A phenylalanine on an exposed helix marked the middle of this site on the target, a tail assembly chaperone. Around it lay charged and polar residues, a small alanine patch and several loops. The binder was an antibody Fv, numbered here sequentially along each chain. All structures and binding effects came from computation, and none was measured.

Target sequence: MEAIKLDIDTAVKLINDAIEERGEDYVYPKEPGRDCLYVHTDSVWDPDEEEYVYSEGTTPGCLVGLAFAKAGVPLEEFAPFEGSDAEALIDGFEAKGIVTDVDPKVKNLLYRAQFLQDSGSSWGQARKAAYAESLGCNPDGTMIDGN

Starting antibody: VH: EVQLVQSGAEVKKPGASVKVSCKASGYSLTFYISYWVRQAPGQGLEWIGEIFALDDLTNFNEKFKSRATLTVDTSTSTAYLELSSLRSEDTAVYYCAREYRYDYWGQGTLVTVSS VL: DIQMTQSPSSLSASVGDRVTITCKASQNIYGSLAWFQQKPGKAPKGLIYSASRLQSGVPSRFSGSGSGTDFTLTISSLQPEDFATYYCQQNNGDSWTFGQGTKVEIK

Modelled complex:
Amino acid sequence: MEAIKLDIDTAVKLINDAIEERGEDYVYPKEPGRDCLYVHTDSVWDPDEEEYVYSEGTTPGCLVGLAFAKAGVPLEEFAPFEGSDAEALIDGFEAKGIVTDVDPKVKNLLYRAQFLQDSGSSWGQARKAAYAESLGCNPDGTMIDGN
Amino acid sequence: EVQLVQSGAEVKKPGASVKVSCKASGYSLTFYISYWVRQAPGQGLEWIGEIFALDDLTNFNEKFKSRATLTVDTSTSTAYLELSSLRSEDTAVYYCAREYRYDYWGQGTLVTVSS
Amino acid sequence: DIQMTQSPSSLSASVGDRVTITCKASQNIYGSLAWFQQKPGKAPKGLIYSASRLQSGVPSRFSGSGSGTDFTLTISSLQPEDFATYYCQQNNGDSWTFGQGTKVEIK
Repeated sequence: MEAIKLDIDTAVKLINDAIEERGEDYVYPKEPGRDCLYVHTDSVWDPDEEEYVYSEGTTPGCLVGLAFAKAGVPLEEFAPFEGSDAEALIDGFEAKGIVTDVDPKVKNLLYRAQFLQDSGSSWGQARKAAYAESLGCNPDGTMIDGN
Repeated sequence: EVQLVQSGAEVKKPGASVKVSCKASGYSLTFYISYWVRQAPGQGLEWIGEIFALDDLTNFNEKFKSRATLTVDTSTSTAYLELSSLRSEDTAVYYCAREYRYDYWGQGTLVTVSS
Repeated sequence: DIQMTQSPSSLSASVGDRVTITCKASQNIYGSLAWFQQKPGKAPKGLIYSASRLQSGVPSRFSGSGSGTDFTLTISSLQPEDFATYYCQQNNGDSWTFGQGTKVEIK
């Protein structure tokens, strides 16, 4: 795949597209005592064994995971970074040539959105706060007056 | 610059309530998690809970959940901790803070609970 | 609840010494660990977040390492201003637990 230029416009698009897919009111179902997972292992009821069977790496999980998956990052690329924050993920992706030209504000933006998601915030509200703090703008791209 | 300024020391009797204020300047309380920590004399740090006003989200240490209330008044840029049914074990310095990555703390508020 | 256990509870060291403080979590917390410094009569100050990332303005002599359950704070060359109590803290976004603290004293 071609490297993703991780500038502000790209990051905003990736976040907005992820939220559009799952909805602004979506609250990530984080396991207690754990950070989000970039990739989820789906569970399927096995009627023969009468138990849930888990499969590896089948769907994008949290906000940052879904954002990069929609940008074309293969799901297996997330595995080394599970349990790490979004800044570590981006640094790792940059070292592997998955992303390039990383804007420092983007690292803060994605870290912030992930942190709020992990605190129990809805994705719409996590975006709103992350955009205000990192970019000084509303979710629609308009600047916040009185900054 | 970011500042968190807390209300002054309080002396309370057992069974009373206390409300500690934390006035923020240099940023909007709406967009940041505010959290509360206490420290009994000669003891370590103990997390009480947190509030994210934008999403009306609160999370508490289970130890305090039944007695603690966290609020934010965005019009005055002030966060509040209210702790009810006070006991002598609640004697501590109470700190407000903005999420630790950005590491801004209030100066602390001593609450003394004694008969 | 996740419990955080620090070692040692206190230590005595001289300026220039390498100091190592460890923190153990009762269960896997991955990299969700912070380190704080507190001097007498002062509010805590953040040093490290996400196990190994220095807070802005923290001297490079401080470093953090570890993942899972075992974490280490290292001060490579102790300075006079580093005599303080140090706390580790797990933070998974919806709950927080501090270690009991490690007091670093001048020898």

That phenylalanine, target Phe115, met heavy Ile33 and heavy Glu99. Heavy CDR-H1 and CDR-H2 covered the target helix running from Gln125 to Glu133, while the light chain faced the target loops around Asp35 and Asp85. Each mutant was compared with the reference, the best design up to that point.

## Mutant 1: heavy 54

The predicted consequence of heavy L54Y for complex formation was a large loss. In CDR-H2, Leu54 had rested against target Gln125, Lys128 and Ala129, with its backbone hydrogen-bonded to Gln125. The mutant could not be placed reliably, so it was only an inference that the ring was too bulky.

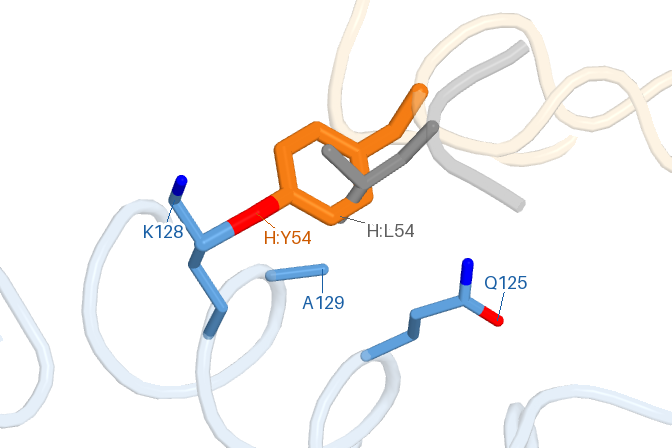
Heavy L54Y is shown with the old side chain gray, the new one orange, and target Gln125, Lys128 and Ala129 blue. Here and below, any dashes link polar atoms that lie close in one sampled model; only those that persist from model to model count as bonds in the text.

## Mutant 2: three CDR-H2 neighbours

Per the model, binding after heavy A53Y, L54F and D55N moved sharply downward. Ala53 had lacked a steady partner, but Asp55 had hydrogen-bonded to target Ser121 and the Ser122 backbone. Again no dependable complex emerged. Two added rings may have crowded the loop, although no single mutation could be blamed.

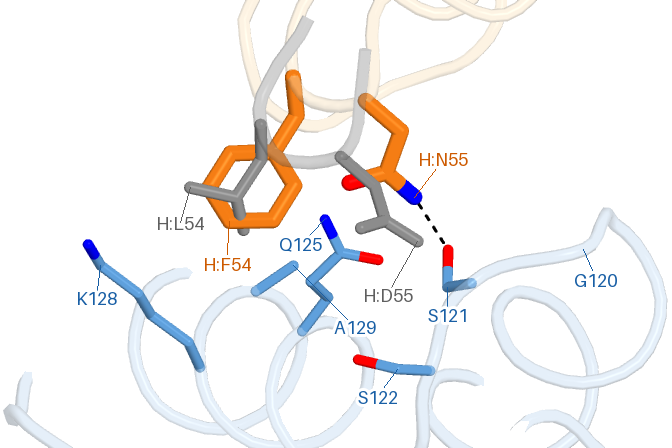
Heavy L54F and D55N are shown beside target Ser121, Ser122, Gln125 and Ala129.

## Mutant 3: heavy 31

The heavy F31Y mutant's predicted affinity increased, and it became the reference. This CDR-H1 residue kept its backbone hydrogen bond to target Arg112 and its packing against Lys128, Ala129 and Ala132, but left Glu133. Farther away, light Asp94 gained contacts with target Gly33 and Ser119. The hydroxyl perhaps suited the charged rim of the alanine patch, but it formed no new bond that would explain the gain.

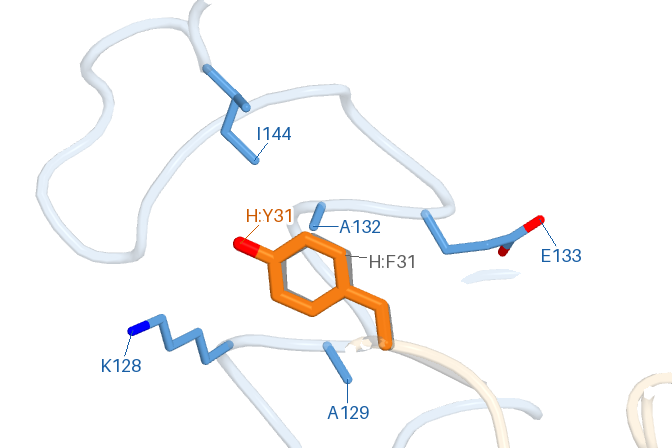
Heavy F31Y is shown with target Lys128, Ala129, Ala132 and Glu133.

## Mutant 4: heavy 55 and 101, light 93

For heavy D55E and R101K with light G93S, the computed consequence was a large loss of binding. Heavy Asp55 had bonded to target Ser121 and Ser122, heavy Arg101 had formed a salt bridge with target Glu87, and the light Gly93 backbone had bonded to target Ser119. The mutant gave no trustworthy structure. Since every charge was preserved, side-chain length or shape probably mattered.

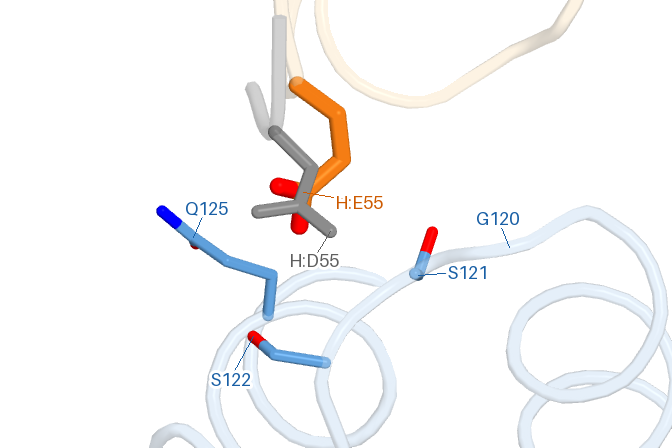
Heavy D55E is shown near target Gly120, Ser121, Ser122 and Gln125.

## Mutant 5: heavy 101, light 29 and 95

Modelled binding after heavy R101N with light I29L and S95G moved downward. The short, neutral asparagine in CDR-H3 gave up the salt bridge to target Glu87, and CDR-H2 lost contacts with target Ser119 and Ser121. The two light residues had only grazed the target, making the missing arginine the likeliest cause.

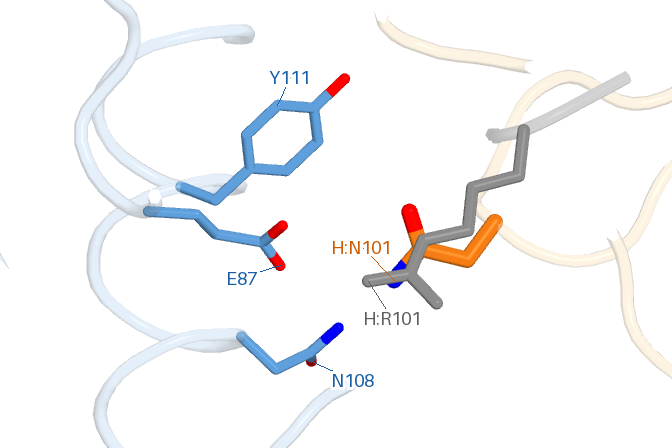
Heavy R101N is shown with target Glu87, Asn108 and Tyr111.

## Mutant 6: light 91

The light N91Y mutant's predicted affinity decreased. Asn91 in CDR-L3 had made no lasting contact, and the tyrosine merely brushed target Phe115. The antibody shifted, losing heavy-chain contacts with target Asn108, Ser119 and Lys128. In this background, accommodating the ring apparently cost more than it returned.

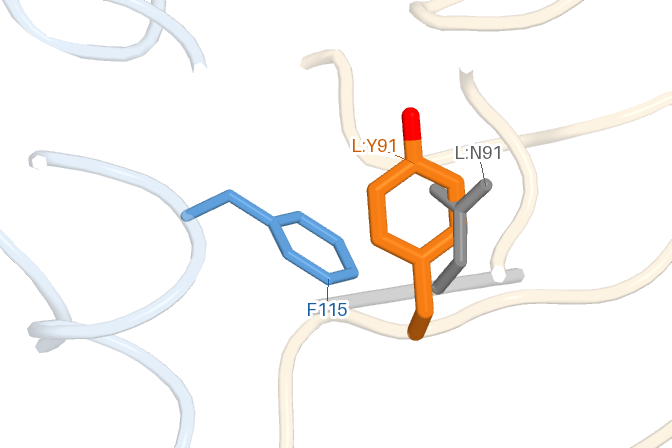
Light N91Y is shown beside target Phe115.

## Mutant 7: heavy 32 and 100, light 93

Heavy Y32S and Y100R with light G93L brought a large predicted loss in complex formation. Heavy Tyr100 had bonded to target Asn108 and lain against Tyr111 and Arg112. Arginine kept none of this, possibly because Arg112 repelled it. Heavy Ser32 scarcely reached target Glu133, where the tyrosine had packed, and light Leu93 replaced a backbone hydrogen bond to target Ser119 with simple packing.

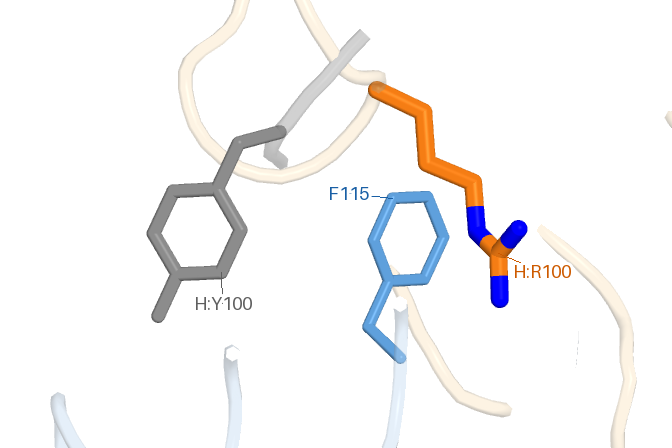
Heavy Y100R is shown near target Phe115, with the old binder superimposed on the new pose.

## Mutant 8: light 94

Per the model, binding after light D94Y moved neither clearly up nor down, so the reference stayed. Asp94 had formed a salt bridge with target Lys30 and a hydrogen bond to the Gly33 backbone. Tyrosine instead lay against Lys30 and Pro32 while still touching Ser119. The added packing seemed roughly to repay the lost polar bonds.

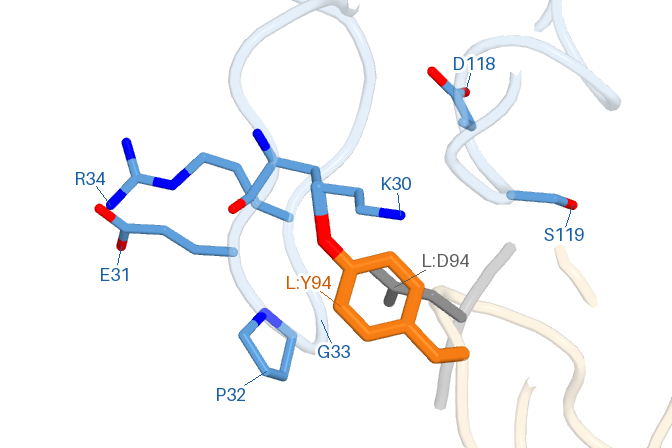
Light D94Y is shown with target Lys30, Pro32, Gly33 and Ser119.

## Mutant 9: heavy 100, light 32 and 91

With heavy Y100H and light S32Y and N91Y, predicted affinity increased, and all three mutations entered the reference. Light Ser32 had only hydrogen-bonded to target Asp35, whereas tyrosine spanned Asp35, Phe115 and Asp118 and bonded to the last. Light Tyr91 now packed against Phe115. Heavy His100 let go of the target, but heavy Arg101 and Tyr102 picked up bonds to target Asn108, and Tyr102 settled against Arg112. Since N91Y alone had been unfavorable, its companions either changed its effect or outweighed it.

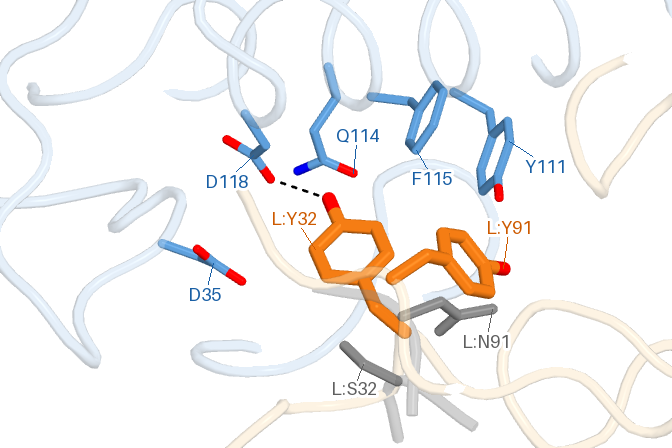
Light S32Y and N91Y are shown with target Asp35, Phe115 and Asp118.

## Mutant 10: light 27, 28 and 50

Light Q27W, N28G and S50Y made no appreciable difference to predicted complex formation and were not kept. Trp27 settled against target Gly33, while position 28 remained marginal. In CDR-L2, Tyr50 exchanged the serine's hydrogen bond to target Tyr111 for bonds to the Gly83 and Asp85 backbones. Light Tyr32 lost its packing with target Asp118, so gains and losses may have cancelled.

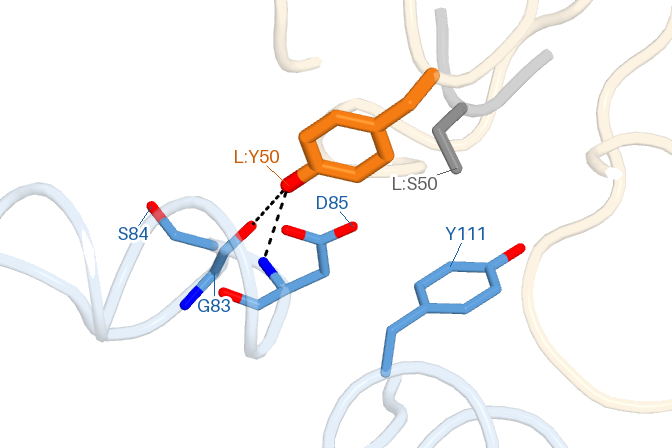
Light S50Y is shown near target Gly83, Asp85 and Tyr111.

## Mutant 11: heavy 32 and 101, light 32

Computed binding after heavy Y32S and R101H with light Y32F moved downward. Heavy His101 still touched target Tyr111 but bonded to neither Glu87 nor Asn108, and heavy Ser32 largely withdrew from target Glu133. Light Phe32, lacking the hydroxyl, kept target Asp35 but lost Phe115 and Asp118. Any of these losses could have contributed.

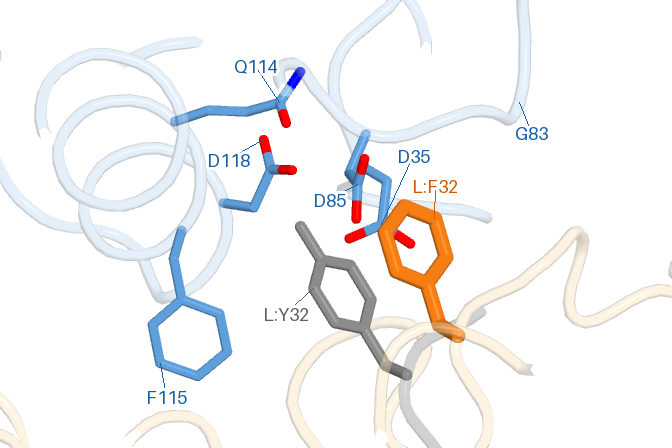
Light Y32F is shown with target Asp35, Phe115 and Asp118.

## Mutant 12: light 32, 53 and 93

With light Y32N, R53F and G93D, expected affinity decreased greatly. Asn32 bonded to target Asp35 but no longer reached Phe115 or Asp118. Phe53 stayed against target Glu87 without the arginine's salt bridges to it and Asp85, and Asp93 found no steady partner. Making the light chain more negative probably suited this acidic surface poorly.

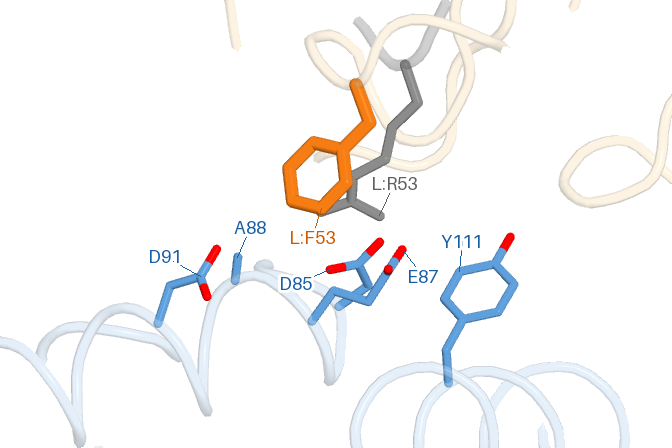
Light R53F is shown beside target Asp85, Glu87, Ala88 and Asp91.

## Mutant 13: heavy 54, 101 and 102

The modelled consequence of heavy L54S, R101L and Y102F was a loss of binding. Ser54 hydrogen-bonded to target Gln125 but lacked the leucine's packing along the helix. Nonpolar Leu101 could not bond to target Glu87 or Asn108. Tyr102 had bonded to target Asn108 and Glu133, whereas phenylalanine made no stable contact, suggesting that the hydroxyl anchored the ring.

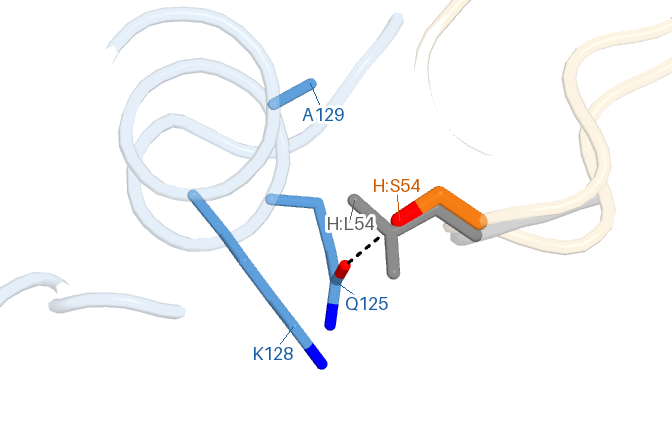
Heavy L54S is shown with target Gln125, Lys128 and Ala129.

## Mutant 14: heavy 31 again

Per the model, binding after heavy Y31E moved far downward. Glutamate retained the backbone bond to target Arg112 and contact with Ala132 but lost Ala129, and heavy Leu54 stopped packing against target Gln125. A carboxylate is costly to strip of water, and the alanine patch presumably offered it nothing in return.

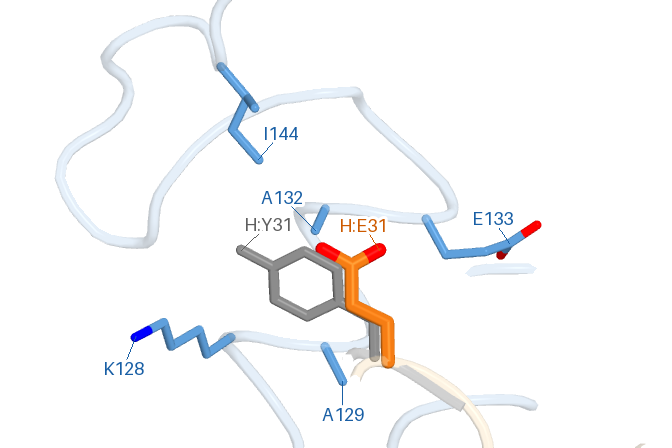
Heavy Y31E is shown near target Lys128, Ala129, Ala132 and Glu133.

## Mutant 15: heavy 31, 57 and 102

The predicted affinity of the heavy Y31F, L57E and Y102F mutant decreased. Phe31 still covered the alanine patch but lost the backbone bond to target Arg112. Glu57 hardly met target Gly120, where leucine had packed, and Phe102 again disengaged. The result fitted the earlier preference for tyrosine at heavy 31, without isolating it.

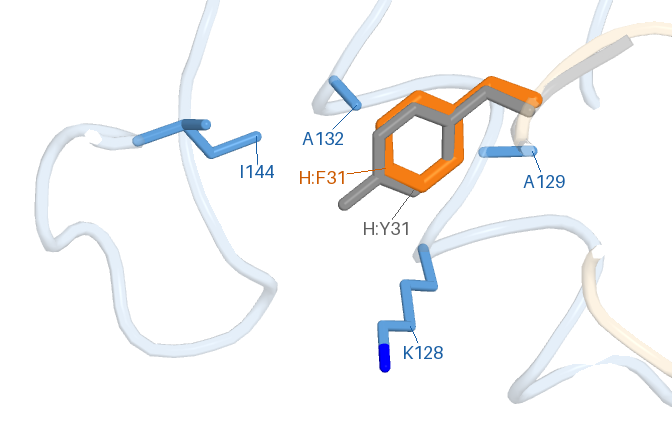
Heavy Y31F is shown with target Lys128, Ala129, Ala132 and Ile144.

## Mutant 16: three CDR-L3 positions

For light N92Y, D94Y and W96T, the predicted consequence for complex formation was a gain, and this mutant became the reference. Asn92 had only skimmed the target, but tyrosine lay along Gly33, Arg34 and Asp35 and bonded to the backbone of the first two. Light Asp94, by now without a steady partner, gave way to a ring against target Lys30. Light Thr96 surrendered the tryptophan's contact with target Phe115, and light Tyr32 lost target Asp118. Better coverage of the loop plausibly outweighed both losses.

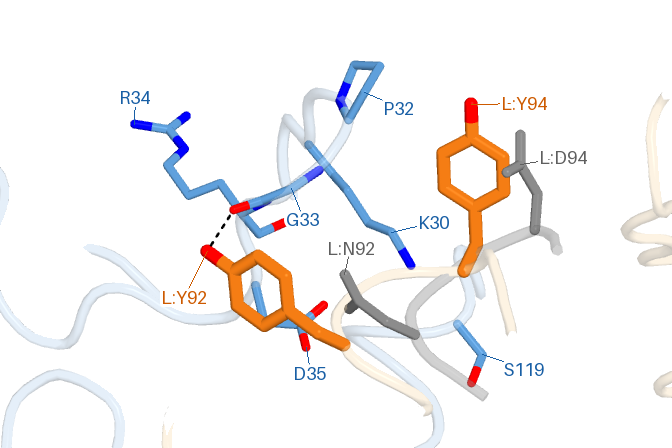
Light N92Y and D94Y are shown with target Lys30, Gly33, Arg34 and Asp35.

## Mutant 17: heavy 101 and 102, light 93

Modelled binding after heavy R101K and Y102F with light G93S moved downward. Lysine preserved the salt bridge to target Glu87 and packing with Tyr111, but not the bond to Asn108. Heavy Phe102 lost target Asn108, Arg112 and Glu133, while light 93 stayed peripheral. The vanished CDR-H3 hydrogen bonds offered the most likely explanation.

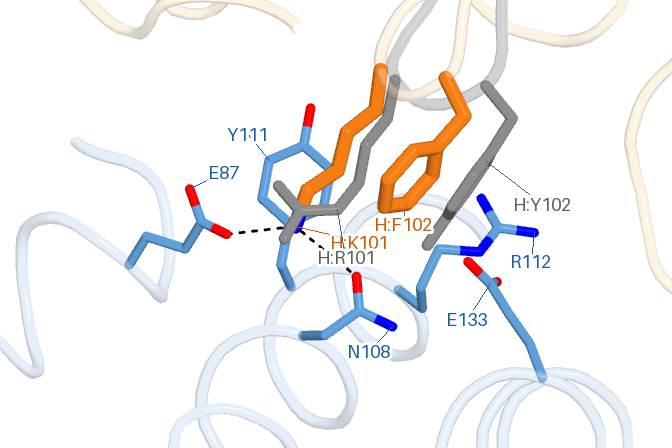
Heavy R101K and Y102F are shown with target Glu87, Asn108, Tyr111, Arg112 and Glu133.

## What the predictions favored

Mutant 16 was the best design, with predicted binding far better than at the start. It carried heavy F31Y and Y100H and light S32Y, N91Y, N92Y, D94Y and W96T.

Final antibody: VH: EVQLVQSGAEVKKPGASVKVSCKASGYSLTYYISYWVRQAPGQGLEWIGEIFALDDLTNFNEKFKSRATLTVDTSTSTAYLELSSLRSEDTAVYYCAREHRYDYWGQGTLVTVSS VL: DIQMTQSPSSLSASVGDRVTITCKASQNIYGYLAWFQQKPGKAPKGLIYSASRLQSGVPSRFSGSGSGTDFTLTISSLQPEDFATYYCQQYYGYSTTFGQGTKVEIK

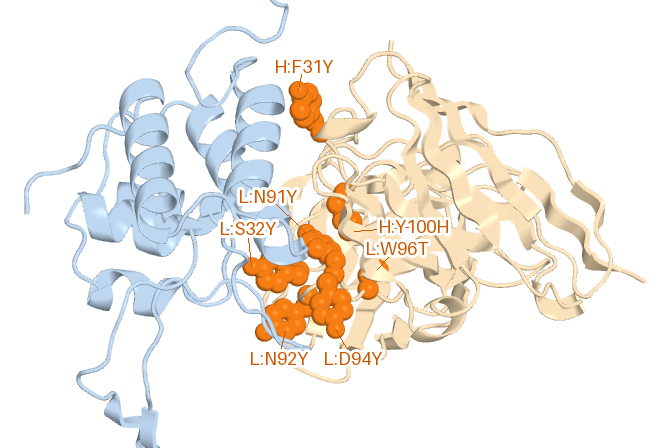
The final complex is shown with the target pale blue, the binder pale orange, and side chains that differ from the start as orange spheres.

On the target's alanine patch, the predictions favored tyrosine at heavy 31 and leucine at heavy 54. Heavy Ile33 and Phe52 supplied hydrophobic packing at target Leu116, and heavy Glu99 paired with target Arg112, though these were never varied. Evidence from combined mutations favored arginines at heavy 101 and light 53 facing target Glu87, tyrosine at heavy 102 between target Asn108 and Glu133, and aspartate at heavy 55 beside target Ser121. Tyrosines at light 32, 91, 92 and 94 covered target Phe115 and the Lys30 to Asp35 loop, but were favored in combination: alone, Tyr91 was unfavorable and Tyr94 neutral.

The clearest things to avoid were glutamate at heavy 31 and an aromatic ring at heavy 54. Every mutant that replaced heavy Arg101, heavy Tyr102 or light Gly93 also lost predicted affinity, although always alongside other mutations. Overall, the predictions favored keeping those residues while extending tyrosine contacts across the target's loop.